User: The target is a cell wall hydrolase SleB domain-containing protein, and the binder is an antibody Fv.

Target sequence: MGQDRDVDVLARTLWGEARGEGAAGMVAVGWTIRNRAAKPSWWGRDIVSVCQAPYQFSCWNKSDPNYPYLSGAKQIPAGEYLRAREASLAVISGSQPDPTGGATHYYATTMAKPPAWAAQAKRTATIGRHVFFRDVP

Starting Fv: VH: QVQLQQSGPGLVKPSQTLSLTCTVAGGSISSSDYYWSWIRQPAGKGLEWIGRIYYSGSTYYNPSLKSRVTISVDTSKNQFSLRLSSVTAEDTAVYYCARDGSGPGNGPIASDVWGKGTTVTVSS VL: AIRMTQSPSSLSASVGDRVTITCQASQDINNTLNWYQQKPGKAPKLLIYVADKLHTGVPSRFSGSGFGTDFTFTISSLQPEDIATYYCQQIYGYSWTFGQGTKLEIK

A model of the two together, with the target as the first chain:
Amino acid sequence: MGQDRDVDVLARTLWGEARGEGAAGMVAVGWTIRNRAAKPSWWGRDIVSVCQAPYQFSCWNKSDPNYPYLSGAKQIPAGEYLRAREASLAVISGSQPDPTGGATHYYATTMAKPPAWAAQAKRTATIGRHVFFRDVP
Amino acid sequence: QVQLQQSGPGLVKPSQTLSLTCTVAGGSISSSDYYWSWIRQPAGKGLEWIGRIYYSGSTYYNPSLKSRVTISVDTSKNQFSLRLSSVTAEDTAVYYCARDGSGPGNGPIASDVWGKGTTVTVSS
Amino acid sequence: AIRMTQSPSSLSASVGDRVTITCQASQDINNTLNWYQQKPGKAPKLLIYVADKLHTGVPSRFSGSGFGTDFTFTISSLQPEDIATYYCQQIYGYSWTFGQGTKLEIK
Repeated sequence: MGQDRDVDVLARTLWGEARGEGAAGMVAVGWTIRNRAAKPSWWGRDIVSVCQAPYQFSCWNKSDPNYPYLSGAKQIPAGEYLRAREASLAVISGSQPDPTGGATHYYATTMAKPPAWAAQAKRTATIGRHVFFRDVP
Repeated sequence: QVQLQQSGPGLVKPSQTLSLTCTVAGGSISSSDYYWSWIRQPAGKGLEWIGRIYYSGSTYYNPSLKSRVTISVDTSKNQFSLRLSSVTAEDTAVYYCARDGSGPGNGPIASDVWGKGTTVTVSS
Repeated sequence: AIRMTQSPSSLSASVGDRVTITCQASQDINNTLNWYQQKPGKAPKLLIYVADKLHTGVPSRFSGSGFGTDFTFTISSLQPEDIATYYCQQIYGYSWTFGQGTKLEIK
């Protein structure tokens, strides 16, 4: 039950956050969530709480257009869900190793200005349209 | 250094709307790193968080006040504002605006810059 | 709503004393807790964020600790300028909540 819920909540988060990034992008985002869960902090202490942490993944905001799909009020298209679930399983099981170099943070390359925290963190990877960081102070 | 400059009337009649404005000086309200919040403190009492706004217009409110509160932002004037409707004597307090920094994460972590406060009295 | 309970409500201490204030959350909030100082007639000032990180410019005699529900704020050697009311604040959810405050006086 707990692991099935972890897989499902992560899959829905990856769909909401990164479905346009392909399998590699979803695995990368998923690993930042797993890395956070391994080091409990303000961002949460397990897969579910990290995914649903306030302000972190906007798809979990009730006003977000994707929220009905995350809550189950609307069904994610089956093919899209299965691709997201495959990435979720790969992250949770570790069958695809961490491509992010231990990152806990990322931002989109399309941002007009990098977040302030990025200046004091270690850049570890660029995967798709995201730049990944660890050691955020 | 960023400073928050508060303005608005100090006396409001019961059942009317309290309206306060906070102007950001020495910085831009249009920053992805910050949220902008209102906090109040009745005389001799503790602090009560009212709500916050992001420069895009997204708002977050204290559930106990949500039905009476509107926070808005005007990026062209570098300002954000509080409206609290249907006031009673229980709304008499010092009202603070504050900047909420994102710190080491996304989203607000702490109120790191505060206005000096506006004393608002609700009295006939 | 997450309730924050500070202890004690007030205390008196002598210059040089070690002062400890506690804050208890009504649920597990990990380390999402801040401490503020408010001197009479002034706006609050941030001292400590995320349980144990000192805000820029805050003297090292101030410290914080805790994870979960129980948090501690310490002044290692009380100074005359530390007379204030101290507030904890949870930042776990979308809606922030302050403790009721602890008034600190010098004997």

Where do they meet?

Model: The site is mostly loops. VL lies against target S41, W42 and R45, both chains meet target Y55, and CDR-H3 reaches target H105 and W117. All structures and binding effects here are predicted rather than measured. Numbering is sequential along each chain, and antibody residues are marked VH or VL.

User: What does D to T at VL position 28 do?

Model: It is predicted to destabilize the complex. VL D28 in CDR-L1 forms a salt bridge with target R45, which neutral threonine only grazes. The lost charge pairing probably outweighs a new backbone hydrogen bond from VH G105 to target Q56. The starting design remains the baseline.

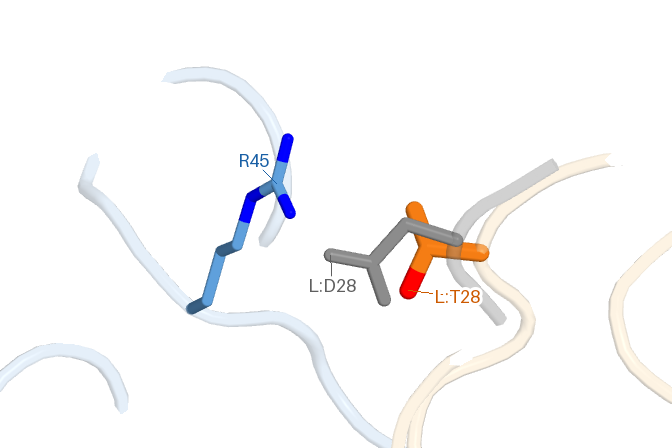
VL D to T at position 28 beside target R45, with the old side chain gray, the new one orange and target residues blue. These views use one predicted model apiece and draw its polar contacts as dashes; the text goes by what most predictions agree on, which may be fewer bonds.

User: And G to F at VH position 105?

Model: This mutant is a poorer predicted binder and is dropped. VH G105 in CDR-H3 lightly touches target W42, H105 and W117. Phenylalanine may be too bulky there, but the mutant has no reliable placement to confirm that.

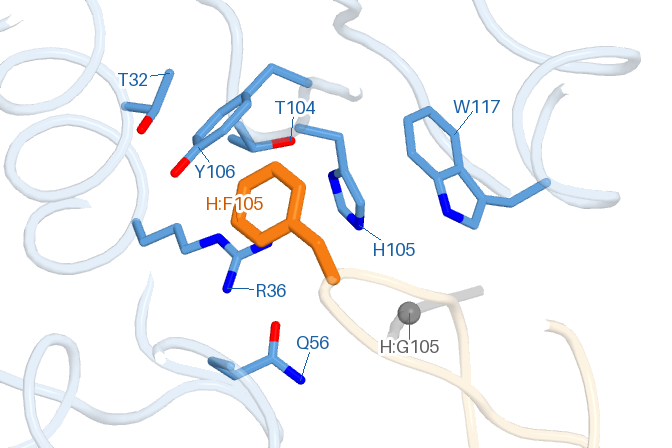
VH G to F at position 105, overlaid on the baseline pose near target R36, H105 and W117.

User: What about N to F at VL position 30 with I to V at VL position 91?

Model: The pair is predicted to boost binding and becomes the baseline. VL N30 hydrogen-bonds to the backbone of target S41, whereas phenylalanine lies against target G44, R45 and S49. VL position 91 makes no lasting contact either way. Elsewhere, packing grows around target W42 and R45 and recedes from Y55. The ring's broad surface plausibly explains the gain, though neither substitution is tested alone.

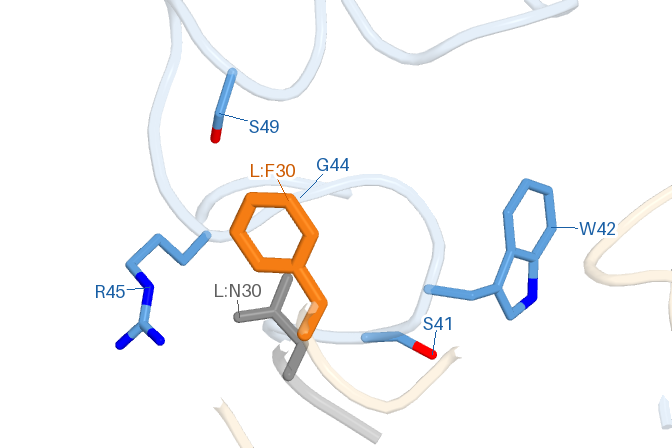
VL N to F at position 30, with target S41, G44, R45 and S49.

User: How does G to N at VH position 105 fare?

Model: Predicted affinity is about the same, so glycine stays. Its backbone hydrogen-bonds to target H105 in this baseline, while asparagine finds no steady partner, and VL N31 stops packing against target W42. The contacts do not explain why these losses cost so little.

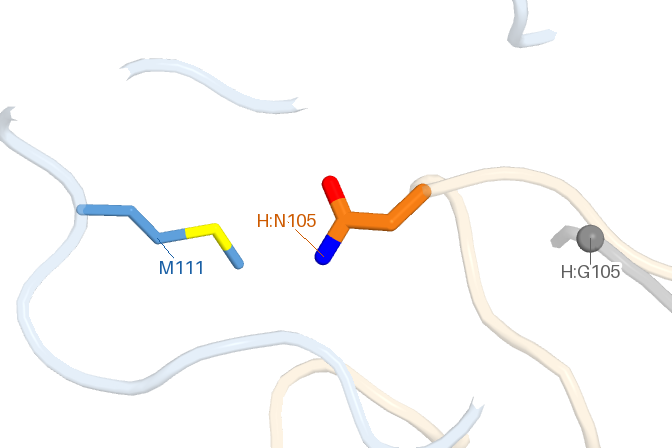
VH G to N at position 105 near target M111, with the baseline overlaid on the new pose.

User: Suppose G to L at VH position 105 comes with F to S at VL position 30.

Model: Predicted affinity is far lower, and neither is kept. The baseline has a backbone hydrogen bond from VH G105 to target H105, and the VL F30 ring against target G44, R45 and S49. Small, polar serine probably cannot replace that ring, but the mutant's pose is uncertain and leucine may share the blame.

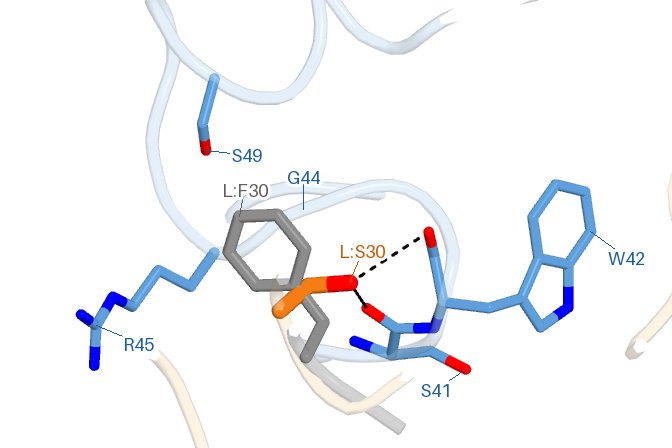
VL F to S at position 30, with target G44, R45 and S49.

User: What happens with N to M at VL position 31?

Model: It is predicted to stabilize the complex and is carried forward. Asparagine at this CDR-L1 position rests against target S41 and W42 and hydrogen-bonds to the latter's backbone. Methionine retains only the S41 contact, so the contacts alone do not explain the gain. Perhaps its flexible, nonpolar chain is less costly to bury than an amide.

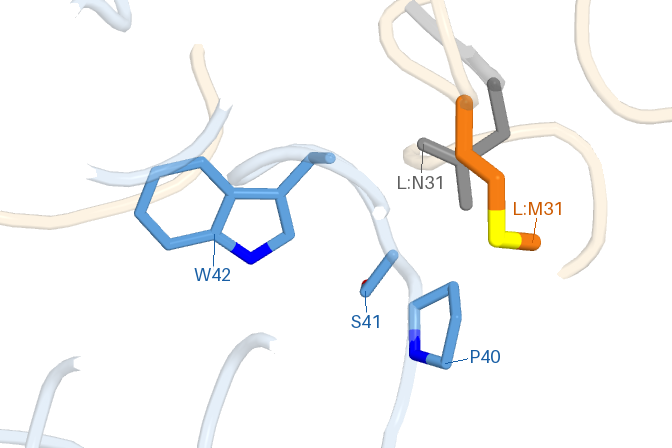
VL N to M at position 31, with target P40, S41 and W42.

User: And G to V at VH position 105?

Model: Predicted binding is essentially unchanged, so the baseline stands. Glycine now only brushes target Y55 and Q56. Valine packs against target P115 and makes a backbone hydrogen bond to target W117, while VH N106 gains a hydrogen bond to target R36. These additions bring no clear benefit.

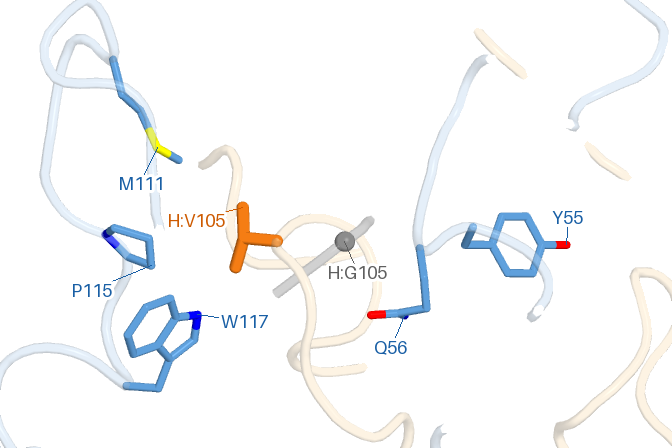
VH G to V at position 105, with target Y55, Q56, P115 and W117.

User: What about M to I at VL position 31?

Model: That is expected to hurt, so methionine stays. Isoleucine touches target W42 as well as S41, but VL V50 loses target W42 and framework residue VL F67 loses target S41. Branching close to the backbone may disturb how these other residues fit.

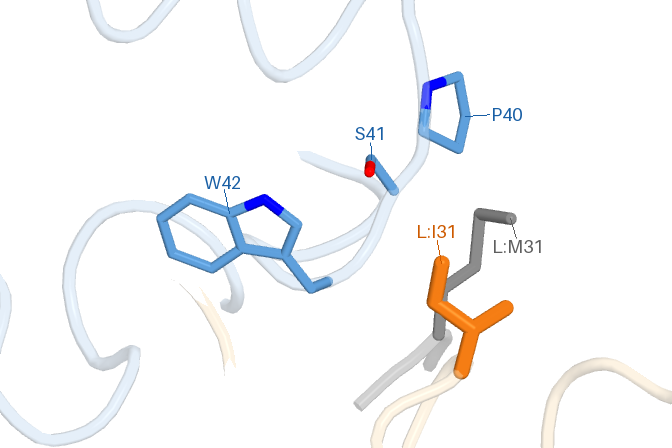
VL M to I at position 31, with target P40, S41 and W42.

User: How about G to H at VH position 105?

Model: It is expected to make little difference and is not adopted. Glycine's glancing contact with target Y55 and Q56 gives way to an equally faint one with target W117, apparently leaving the ring little to do.

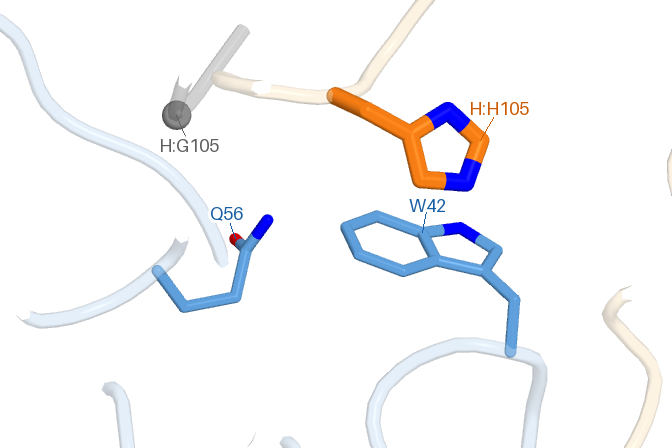
VH G to H at position 105 near target W42 and Q56, with the baseline overlaid on the new pose.

User: What comes of D to F at VL position 28 plus G to V at VL position 93?

Model: Together they are predicted to diminish binding sharply, and both are discarded. Phenylalanine cannot form the salt bridge to target R45, and valine may crowd CDR-L3 where glycine skims target P54. Both reasons are tentative, since the mutant cannot be placed with confidence.

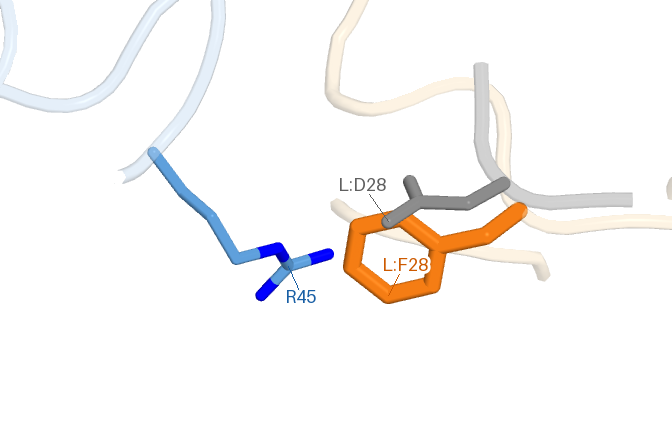
VL D to F at position 28, overlaid on the baseline pose beside target R45.

User: What does G to N at VH position 105 do on the current baseline?

Model: Here it gives a better predicted binder, which becomes the baseline. Where glycine brushes target Y55 and Q56, asparagine packs against target P115 and its backbone hydrogen-bonds to target W117. VH N106 also bonds to target R36. Valine makes the same contacts without benefit, so they cannot be the whole explanation. This substitution is neutral alongside VL N31, suggesting that its value depends on VL M31.

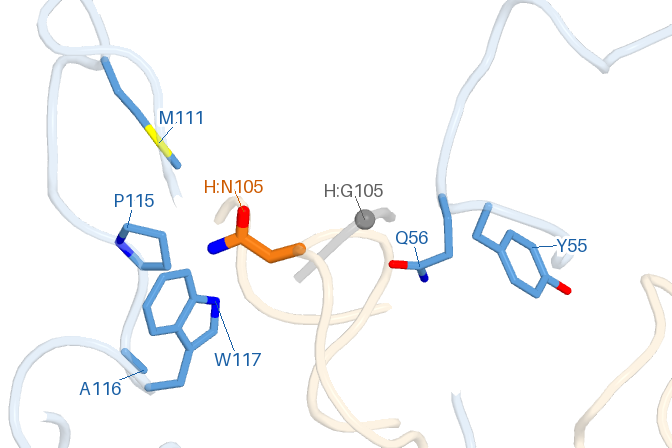
VH G to N at position 105, with target Y55, Q56, P115 and W117.

User: And I to F at VH position 109?

Model: Predicted affinity is lower, so isoleucine stays. It sits against target Y55 from CDR-H3, whereas phenylalanine hardly touches that ring. VH R52 also loses its packing there, and VH D33 lets go of target A116, although VL F30 gains target W42. The larger, rigid side chain may shift how VH sits.

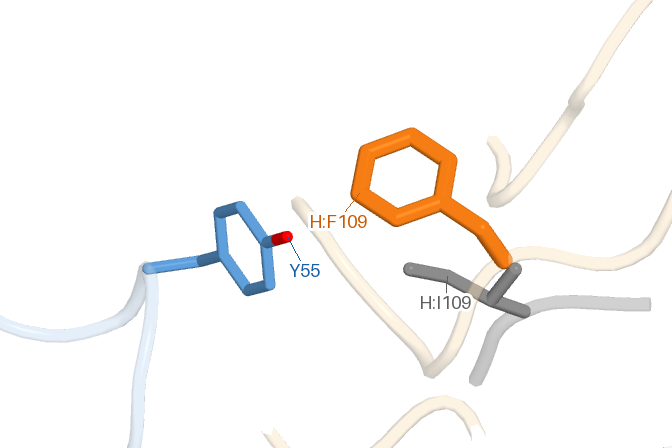
VH I to F at position 109, beside target Y55.

User: What if I to F at VH position 109 is paired with M to N at VL position 31?

Model: This mutant is a far poorer predicted binder and is set aside. VL N31 recovers its hydrogen bond to the backbone of target W42, but VH F109 loses target Y55. VH N105 leaves target P115 and W117, and VH N106 trades its bond to target R36 for packing against target W117. The drop exceeds that with phenylalanine alone, again favoring methionine.

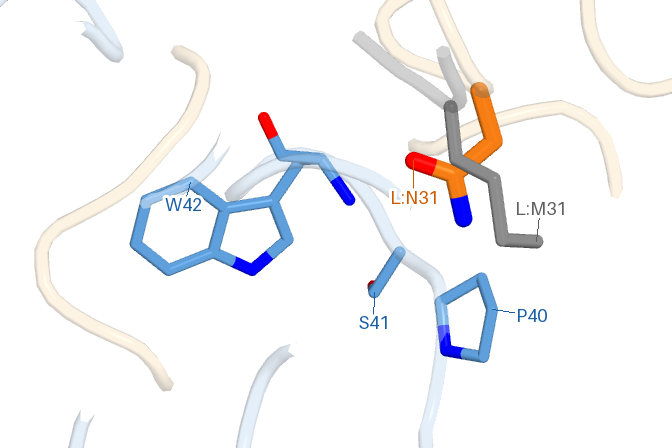
VL M to N at position 31, with target P40, S41 and W42.

User: How about Y to R at VH position 35 with Y to H at VL position 92?

Model: The pair is predicted to destabilize the complex, so both tyrosines stay. VH Y35 in CDR-H1 grazes target Y55, and arginine finds no lasting contact. VL Y92 in CDR-L3 rests against target P54, which the smaller histidine scarcely reaches. CDR-H3 also exchanges target P115, W117 and R36 for Y106 and Q56. Weaker ring packing against proline may contribute, but the substitutions' effects cannot be separated.

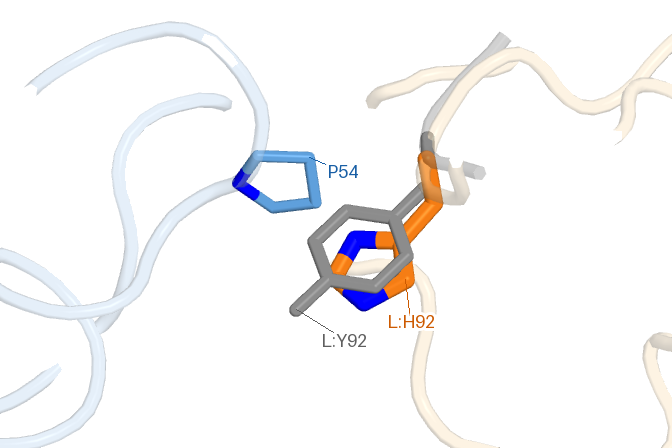
VL Y to H at position 92, beside target P54.

User: And T to A at VL position 32?

Model: It is expected to hurt, and threonine is retained. This CDR-L1 residue packs against target W42, and alanine seems too short to do so. Target Y55 also loses hydrogen bonds with VL G93 and VL W96 and packing with VH R52, while gaining contact with VH Y60.

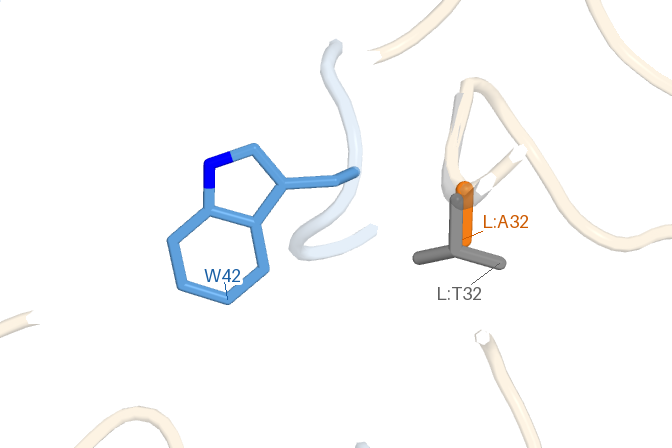
VL T to A at position 32, beside target W42.

User: Which design is best overall?

Model: It carries N to F at VL position 30, N to M at VL position 31, I to V at VL position 91 and G to N at VH position 105. Its predicted affinity is far higher than the starting design's, and its interface is confidently modelled.

Final Fv: VH: QVQLQQSGPGLVKPSQTLSLTCTVAGGSISSSDYYWSWIRQPAGKGLEWIGRIYYSGSTYYNPSLKSRVTISVDTSKNQFSLRLSSVTAEDTAVYYCARDGSGPNNGPIASDVWGKGTTVTVSS VL: AIRMTQSPSSLSASVGDRVTITCQASQDIFMTLNWYQQKPGKAPKLLIYVADKLHTGVPSRFSGSGFGTDFTFTISSLQPEDIATYYCQQVYGYSWTFGQGTKLEIK

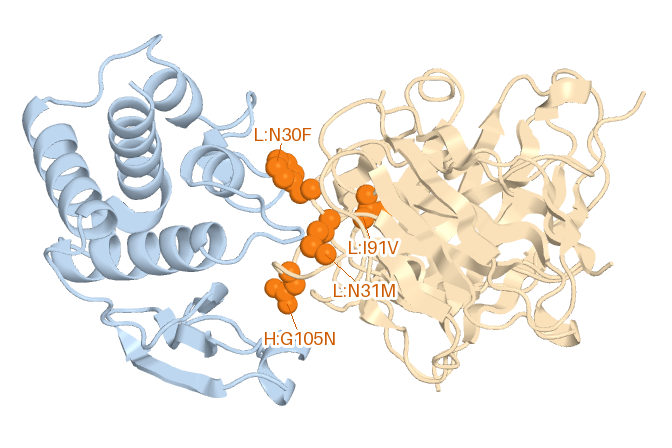
The final complex, with the target pale blue, the binder pale orange and side chains that differ from the start as orange spheres.

User: What does this target want from a binder?

Model: Along target S41 to S49, the predictions favor a negative charge at VL 28 for target R45, probably an aromatic ring at VL 30, flexible methionine at VL 31, and threonine at VL 32 against target W42. Around target P54 and Y55, they favor isoleucine at VH 109 and, less certainly, tyrosine at VL 92 and glycine at VL 93. VH R52, VL Y94 and VL W96 also contact this patch but are untested. Near target P115 and W117, they favor asparagine at VH 105, given VL M31.

They argue against phenylalanine at VH 105 or 109, isoleucine or asparagine at VL 31, removing the charge at VL 28, and shrinking VL 32 or, probably, VL 30.